Designing a minibinder for an OmpR/PhoB-type domain

The target is an OmpR/PhoB-type domain-containing protein from Burkholderiales.

Target sequence: MYSFSSPRHTFDNSTMPGLAPAGSRADEPATEAVPECVAPLRFGRCEVRIASREVLVDGLPRALQPRPFDLLVYLIESRDRVRTTDELLDQIWRHEIVQPGSLAAAVMRIRQAVCDGSPGIGQVIRTYPRVGYRFVAVLDGDGPR

Starting binder: PHFDFDDEFDVGEFMNYYEEGNYIEKLSKEQNKELFKLWKRYVDNDDEEAFKKVEKIIKKALQ

Predicted complex (target, then binder):
């Protein structure tokens, strides 16, 4: 809900509720952000907003920790092939000593955020035994398969 | 795909593969319930003892 019609305590209504949803005014891009004109990533009931680091399901925010979020975005952006476990650890856990199961736990957190936990949830991220993982949901805007 | 418990076995990958089907045939219904409860405890809380218990159960099931 918009923060209620009339922000009164503000200097200028352009700063307030209208906050001109400041985040949406791309004329002052936040920092080294991905270009604001990049469309949100959408698949099924989910929307991933990279610049604001948000995941929404049916329009409602879902919590996802930073590392799983980065993993999700990486898998979406590299969805053309299976990404090996070593690649994922190297790309997402750079220069860290990684505990056993860290990657797998991140995958489960992604699945919990973007799915409802029903059987067959591998329809978003699929496990390839002894190889790695791949984003396999149908991303909106992808060409014919 | 058959999993063998060898030097390259990845417990987390195994759990994620079977989470896709939500069931490991060699385990009873109750054992499956316990296994995924332990796995969730590891994921949620970094419970390394839960991780070790999961590994032990899988190793025995795959013998």
């Amino acid at each position: 809900m918009y923060s209620f019609s009339s922000p009164r305590h503000t200097f200028d209504n352009s700063t307030m509720p209208g906050l001109a949803p400041a985040g949406s005014r791309a004329d002052e891009p936040a920092t080294e952000a991905v270009p604001e004109c990049v469309a949100p990533l959408r698949f099924g009931r989910c929307e991933v907003r990279i610049a604001s680091r948000e995941v929404l399901v049916d329009g409602l925010p879902r919590a996802l920790q930073p590392r799983p979020f980065d993993l999700l975005v990486y898998l979406i952006e590299s969805r053309d092939r299976v990404r090996t476990t070593d690649e994922l650890l190297d790309q997402i856990w750079r220069h860290e000593i990684v505990q056993p199961g860290s990657l797998a736990a991140a995958v489960m957190r992604i699945r919990q955020a973007v799915c409802d936990g029903s059987p067959g949830i591998g329809q978003v991220i699929r496990t390839y035994p002894r190889v790695g993982y791949r984003f396999v949901a149908v991303l909106d805007g992808d060409g014919p398969r | 795909p058959h999993f063998d418990f060898d030097d390259e076995f990845d417990v987390g990958e195994f759990m994620n593969y079977y989470e896709e089907g939500n069931y490991i045939e060699k385990l009873s219904k109750e054992q499956n319930k316990e296994l995924f409860k332990l796995w969730k405890r590891y994921v949620d809380n970094d419970d390394e003892e839960a991780f070790k218990k999961v590994e032990k159960i899988i190793k025995k099931a795959l013998q």

Every structure and binding effect described here is a computed prediction, and nothing has been measured.

1. Q: What does p.Asn16Glu + p.Glu19Gln do in the binder's first helix? A: The pair is predicted to weaken binding greatly, and the mutant finds no reliable pose. Binder Asn16 normally hydrogen-bonds to the target's Ala104 backbone and Tyr133, while binder Glu19 forms a salt bridge with target Arg111. A longer, charged residue may fit poorly at 16, and glutamine cannot keep the salt bridge, but their effects cannot be separated.

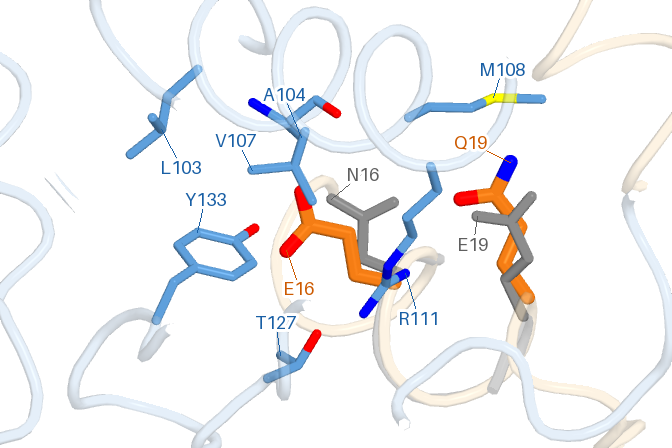
The p.Asn16Glu + p.Glu19Gln mutant is overlaid on the earlier pose near target Ala104, Arg111 and Tyr133, with old side chains gray, new ones orange and target residues blue. Throughout, dashed lines are the polar contacts of just the one model drawn; the description keeps to bonds found in a majority of the models.

2. Q: How does p.Gly12Trp + p.Glu13Arg fare in the same helix? A: It ranks far worse, with no dependable placement on the target. Binder Gly12 only grazes target Ala104 and Tyr133, and binder Glu13 rests on target Pro129 and hydrogen-bonds to the Arg130 backbone. Tryptophan may crowd the interface, arginine may be repelled by Arg130, or both.

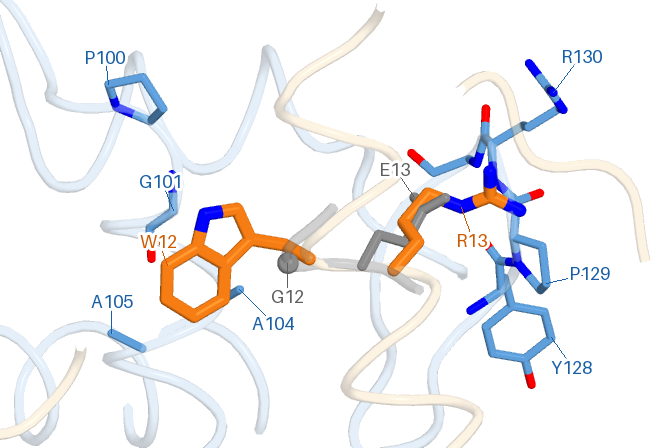
Here p.Gly12Trp + p.Glu13Arg is overlaid on the earlier pose beside target Ala104, Pro129 and Arg130.

3. Q: What follows from p.Asp6Trp, in the binder's opening loop? A: The mutant is predicted to bind more weakly. Asp6 forms a salt bridge with target Arg130, whereas tryptophan makes no lasting contact. Binder Glu8 also loses its bridge to that arginine, so the cost probably comes from uncoupling this acidic stretch from the target.

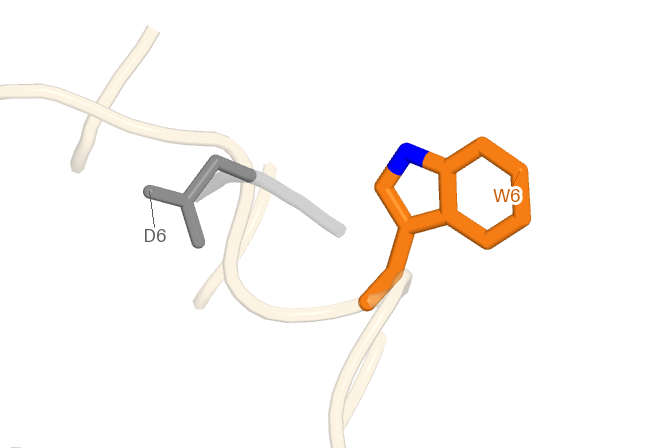
The p.Asp6Trp site is shown with the old binder overlaid on the new pose and no target residue close enough to draw.

4. Q: And p.Glu20Thr, in the first helix? A: Predicted binding weakens sharply, and the pose becomes uncertain. Binder Glu20 forms a salt bridge with target Arg111 and hydrogen-bonds to both the backbone and side chain of target Thr127. Threonine, short and neutral, presumably cannot span these partners. This single edit shows how much depends on Glu20.

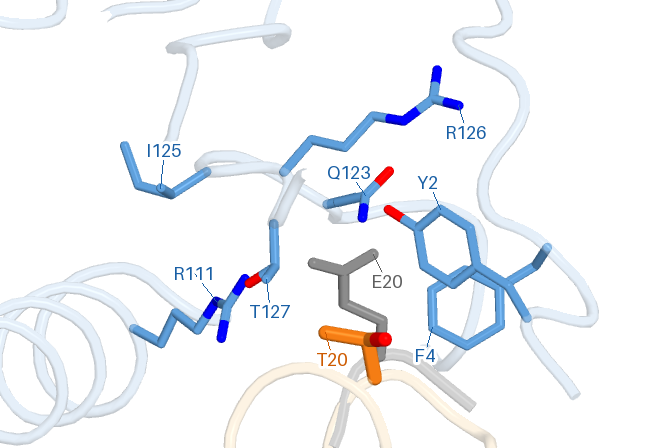
The p.Glu20Thr edit appears with target Arg111, Arg126 and Thr127.

5. Q: What happens when the loop takes p.Asp6Lys? A: This mutant ranks worse. Lysine makes no stable contact, and both binder Asp6 and Glu8 lose their salt bridges to target Arg130. Since neutral tryptophan does the same, losing the acid may be explanation enough, without invoking repulsion.

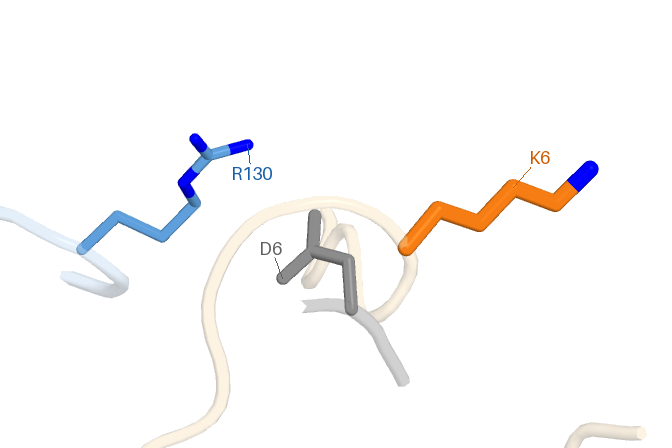
The p.Asp6Lys edit is drawn with target Arg130.

6. Q: What is the effect of p.Val43Leu, in the second helix? A: It is predicted to weaken binding. Leucine keeps valine's packing against target Ala105 and Met108 but loses the hydrogen bond from the binder backbone to target Arg109. Binder Trp39, Tyr42 and Phe51 also lose packing against target Ala104, Gly101 and Pro100, respectively. The larger side chain may wedge the surfaces apart.

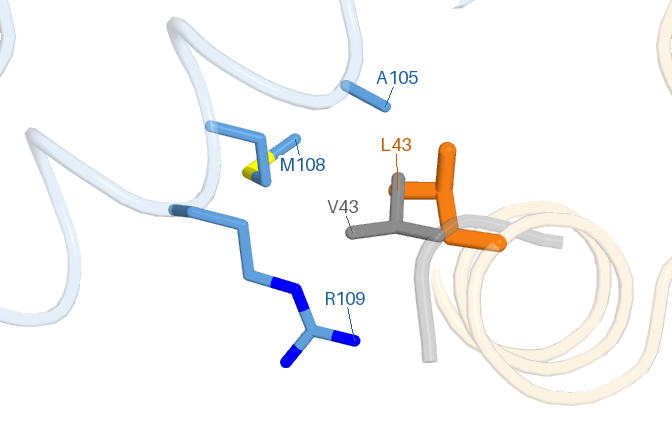
Target Ala105, Met108 and Arg109 accompany p.Val43Leu.

7. Q: How does p.Glu8Phe + p.Asn16Asp compare with the incumbent? A: It ranks much worse, and no convincing complex emerges. Phenylalanine removes binder Glu8's salt bridge to target Arg130. Aspartate matches asparagine in size but lacks the amide group that can donate a hydrogen bond to the target's Ala104 backbone. Either loss could be responsible.

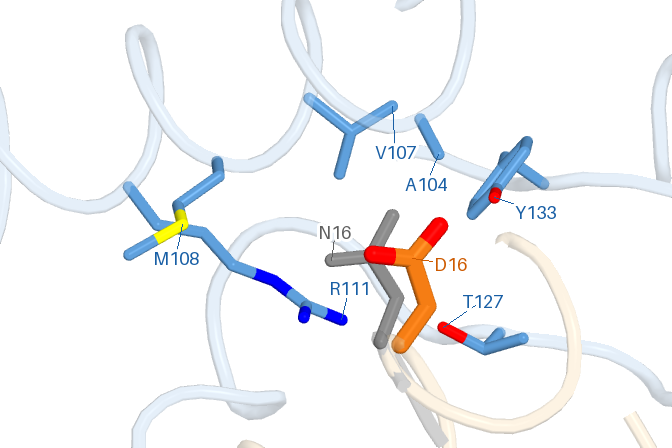
The p.Asn16Asp edit is overlaid on the earlier pose among target Ala104, Val107 and Tyr133.

8. Q: What about p.Asn16Lys + p.Tyr42Glu, spanning two helices? A: The mutant is predicted to bind far more weakly and has no settled pose. Lysine brings length and positive charge to Asn16's site near target Arg111. Glutamate replaces binder Tyr42, which packs against target Gly101 and hydrogen-bonds to the Pro100 backbone. Acidic and basic replacements of Asn16 alike accompany large losses, though always with a second edit.

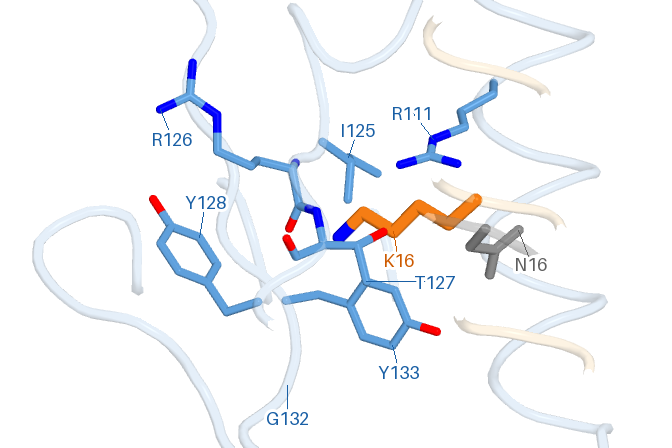
The p.Asn16Lys edit is overlaid on the earlier pose with target Arg111, Thr127 and Tyr133.

9. Q: What does p.Tyr18Ala do in the first helix? A: It is predicted to strengthen binding, and the mutant becomes the incumbent. Neither tyrosine nor alanine holds a contact with the target, so the interface does not explain the gain. Alanine favors helices and might steady this one.

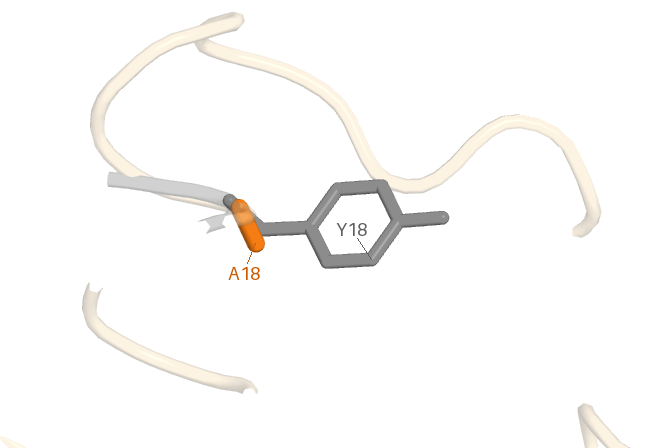
The p.Tyr18Ala edit is shown with no target residue within drawing range.

10. Q: Where does p.Glu19Ala + p.Glu20Leu stand? A: It ranks far worse than the incumbent, and its placement is unreliable. Both binder glutamates form salt bridges with target Arg111, and neither replacement can. Leucine also cannot supply Glu20's hydrogen bonds to target Thr127. Given the threonine result, losing Glu20 could suffice.

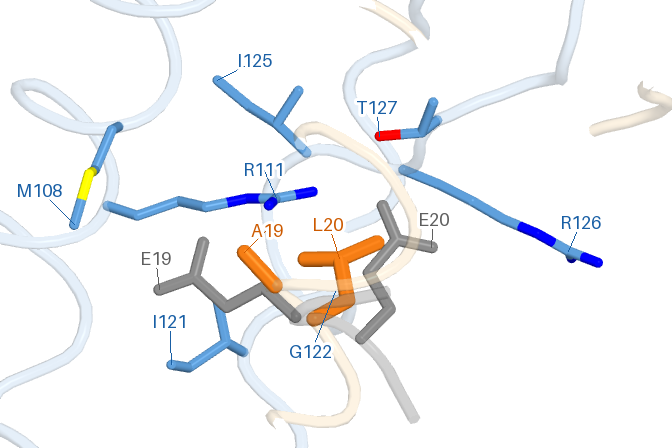
Here p.Glu19Ala + p.Glu20Leu is overlaid on the earlier pose near target Arg111, Ile121 and Thr127.

11. Q: What comes of p.Glu8Ser + p.Phe51Ile, in the first and third helices? A: Weaker binding is predicted. In the incumbent, Glu8 only brushes target Arg130, and Phe51 only brushes target Pro100. Serine gains a hydrogen bond to Arg130, while isoleucine has no persistent contact. These small changes do not readily explain the decline, but they show that a new hydrogen bond guarantees nothing.

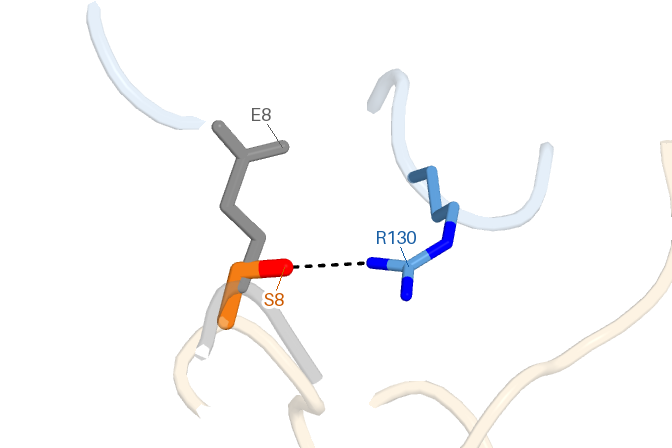
The p.Glu8Ser edit appears beside target Arg130.

12. Q: How does p.Glu19Ile + p.Glu55Gln perform? A: The mutant is predicted to bind more tightly, and both edits carry forward. Binder Ile19 gives up the salt bridge to target Arg111, keeps the packing against Ile121 and adds Met108, which plausibly makes a hydrophobic residue a good fit. Position 55, in the third helix, stays off the target, although its contribution cannot be excluded. Elsewhere, binder His2 and Phe3 gain contacts with target Arg130, and binder Glu8 with target Pro100. Binder Asp6 loses its salt bridge, which is evidently dispensable in this arrangement, and Tyr42 and Val43 also shed contacts.

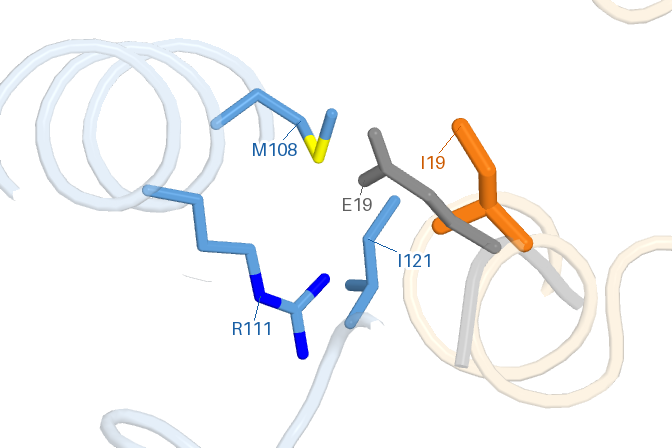
The p.Glu19Ile edit is drawn with target Met108, Arg111 and Ile121.

13. Q: What does p.His2Pro + p.Leu35Ile do to the opening loop and second helix? A: This pair ranks better and joins the incumbent. Binder Pro2 keeps histidine's main-chain hydrogen bond to target Arg130, and neither residue at 35 engages the target. Binder Glu13 gains a hydrogen bond to the target's Gly132 backbone. Proline may stiffen the loop, or isoleucine may adjust the fold, but neither is tested alone.

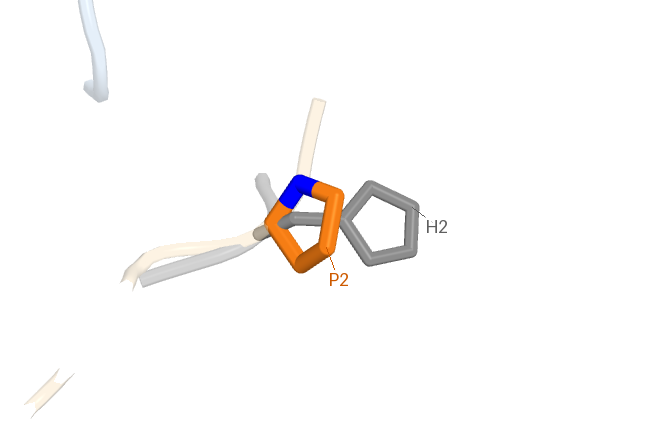
The p.His2Pro edit is shown without target residues, as none lies close enough.

14. Q: And p.Glu20Met + p.Glu48Ser? A: A large loss of binding is predicted, with no trustworthy pose. Binder Glu48, in the third helix, makes only glancing contact with target Gln99, so position 20 is the likelier cause. Methionine has the reach of glutamate but lacks the carboxylate that links target Arg111 and Thr127.

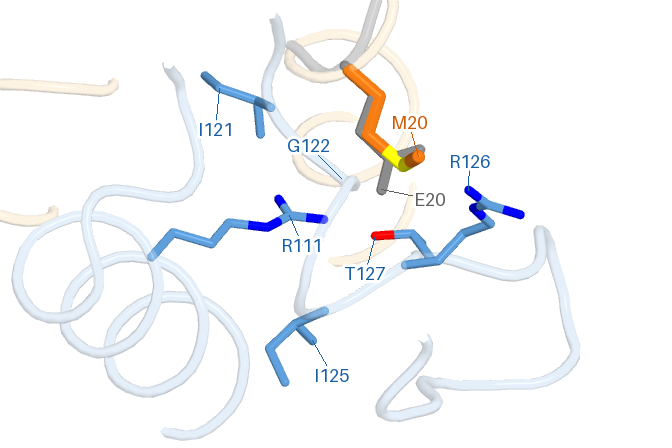
The p.Glu20Met edit is overlaid on the earlier pose beside target Arg111, Ile121 and Thr127.

15. Q: What happens with p.Glu8Ile + p.Glu20Ile, both in the first helix? A: The mutant ranks far worse and cannot be placed with confidence. Binder Glu8 now packs against target Pro100, and its replacement may contribute. Still, threonine, leucine, methionine and isoleucine at binder position 20 all accompany the same collapse, suggesting that target Arg111 and Thr127 need a charged hydrogen-bond acceptor there.

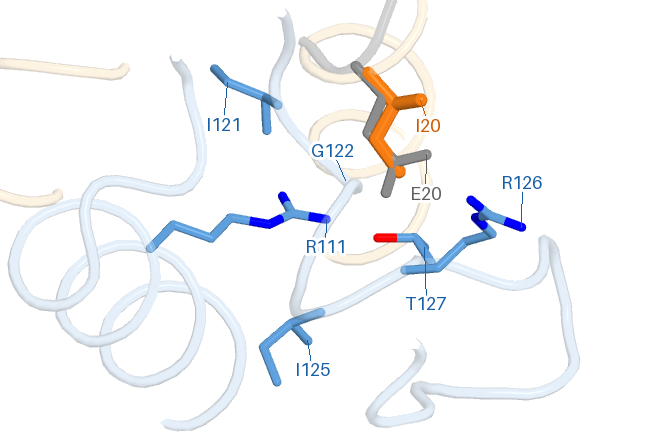
The p.Glu20Ile edit is overlaid on the earlier pose with target Arg111, Gly122 and Thr127.

16. Q: What is the result of p.Gly12Leu? A: It is predicted to weaken binding. Glycine skims target Ala104 and Tyr133, while leucine only skims Gly101, Ala104 and Met108, and the binder shifts. Binder Glu13 trades its bond to target Gly132 for a salt bridge with Arg130. Binder Phe9 leaves target Leu89 for Gln99 and Gly101, and binder Glu8 leaves target Pro100. As the tryptophan mutant also suggests, there seems to be little room at 12.

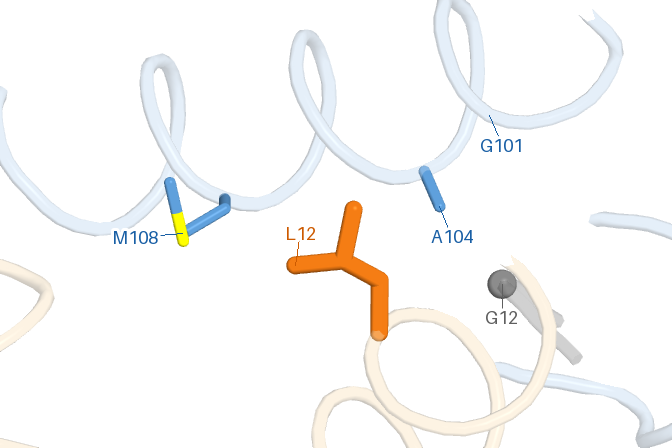
Target Gly101, Ala104 and Met108 are drawn with p.Gly12Leu.

17. Q: How does p.Tyr42Ala fare in the second helix? A: It ranks worse. In the incumbent, Tyr42 lies against target Gly101 and hydrogen-bonds to its backbone, whereas alanine loses touch. Glycine leaves the main chain exposed, which probably suits a flat ring bearing a hydroxyl. A new salt bridge from binder Asp46 to target Arg109 does not compensate.

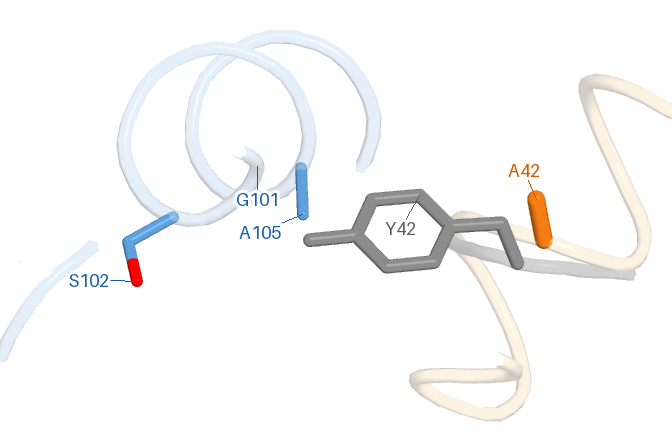
The p.Tyr42Ala edit appears with target Gly101, Ser102 and Ala105.

18. Q: What does p.Glu8Lys + p.Glu13Asp do? A: The mutant is predicted to bind much more weakly. Binder Lys8 loses the packing against target Pro100, and the shorter Asp13 bonds to the target backbone at Arg130 instead of Gly132. Binder Pro2 loses its bond to target Arg130, and binder Phe9 leaves target Leu89 and Pro100. New packing by binder Pro2 on target Pro129 and binder Glu20 on target Arg126 does not offset this. Either edit may unsettle the binder's N-terminal stretch.

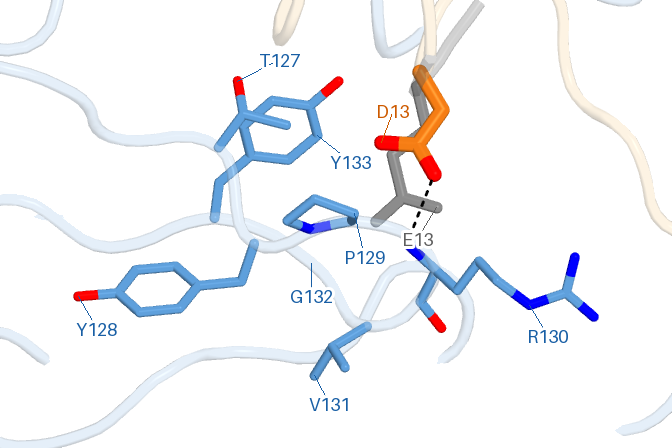
The p.Glu13Asp edit is drawn with target Pro129, Arg130 and Gly132.

The best design is mutant 13, carrying p.His2Pro + p.Tyr18Ala + p.Glu19Ile + p.Leu35Ile + p.Glu55Gln. It ranks far better than the start, and its interface is predicted with confidence.

Final binder: PPFDFDDEFDVGEFMNYAIEGNYIEKLSKEQNKEIFKLWKRYVDNDDEEAFKKVQKIIKKALQ

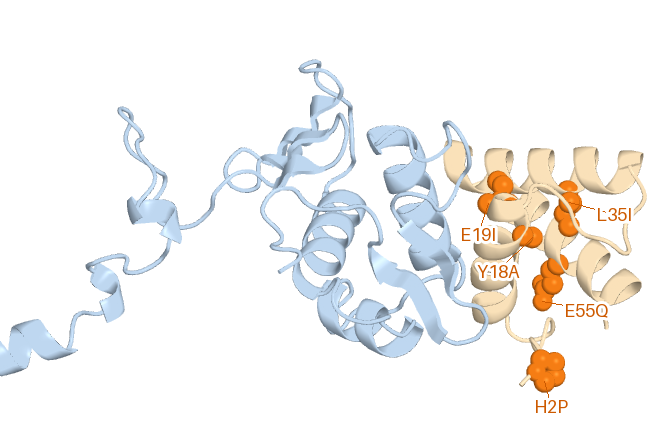
The whole final complex shows the target in pale blue, the binder in pale orange and side chains that differ from the start as orange spheres.

What does this target want? The predictions most clearly favor glutamate at binder position 20, linking target Arg111 and Thr127. With less direct evidence, they favor a neutral amide at 16, bonding to target Ala104 and Tyr133, and isoleucine at 19, against target Met108 and Ile121. In the second helix they prefer tyrosine at 42, over target Gly101, and compact valine at 43, against target Ala105 and Met108. Away from the interface, alanine is favored at 18.

Other final contacts are untested by any edit: binder Phe3 and Tyr17 on target Pro129, binder Phe9 on target Leu89 and Pro100, binder Trp39 on target Ala104, and binder Asp10 bridging to target Arg130. The predictions favor keeping the binder's N-terminal stretch acidic, including Asp6, Glu8 and Glu13, though the last two are only edited in pairs. They argue against bulk at 12 or 43, charge at 16 and, above all, a neutral side chain at 20.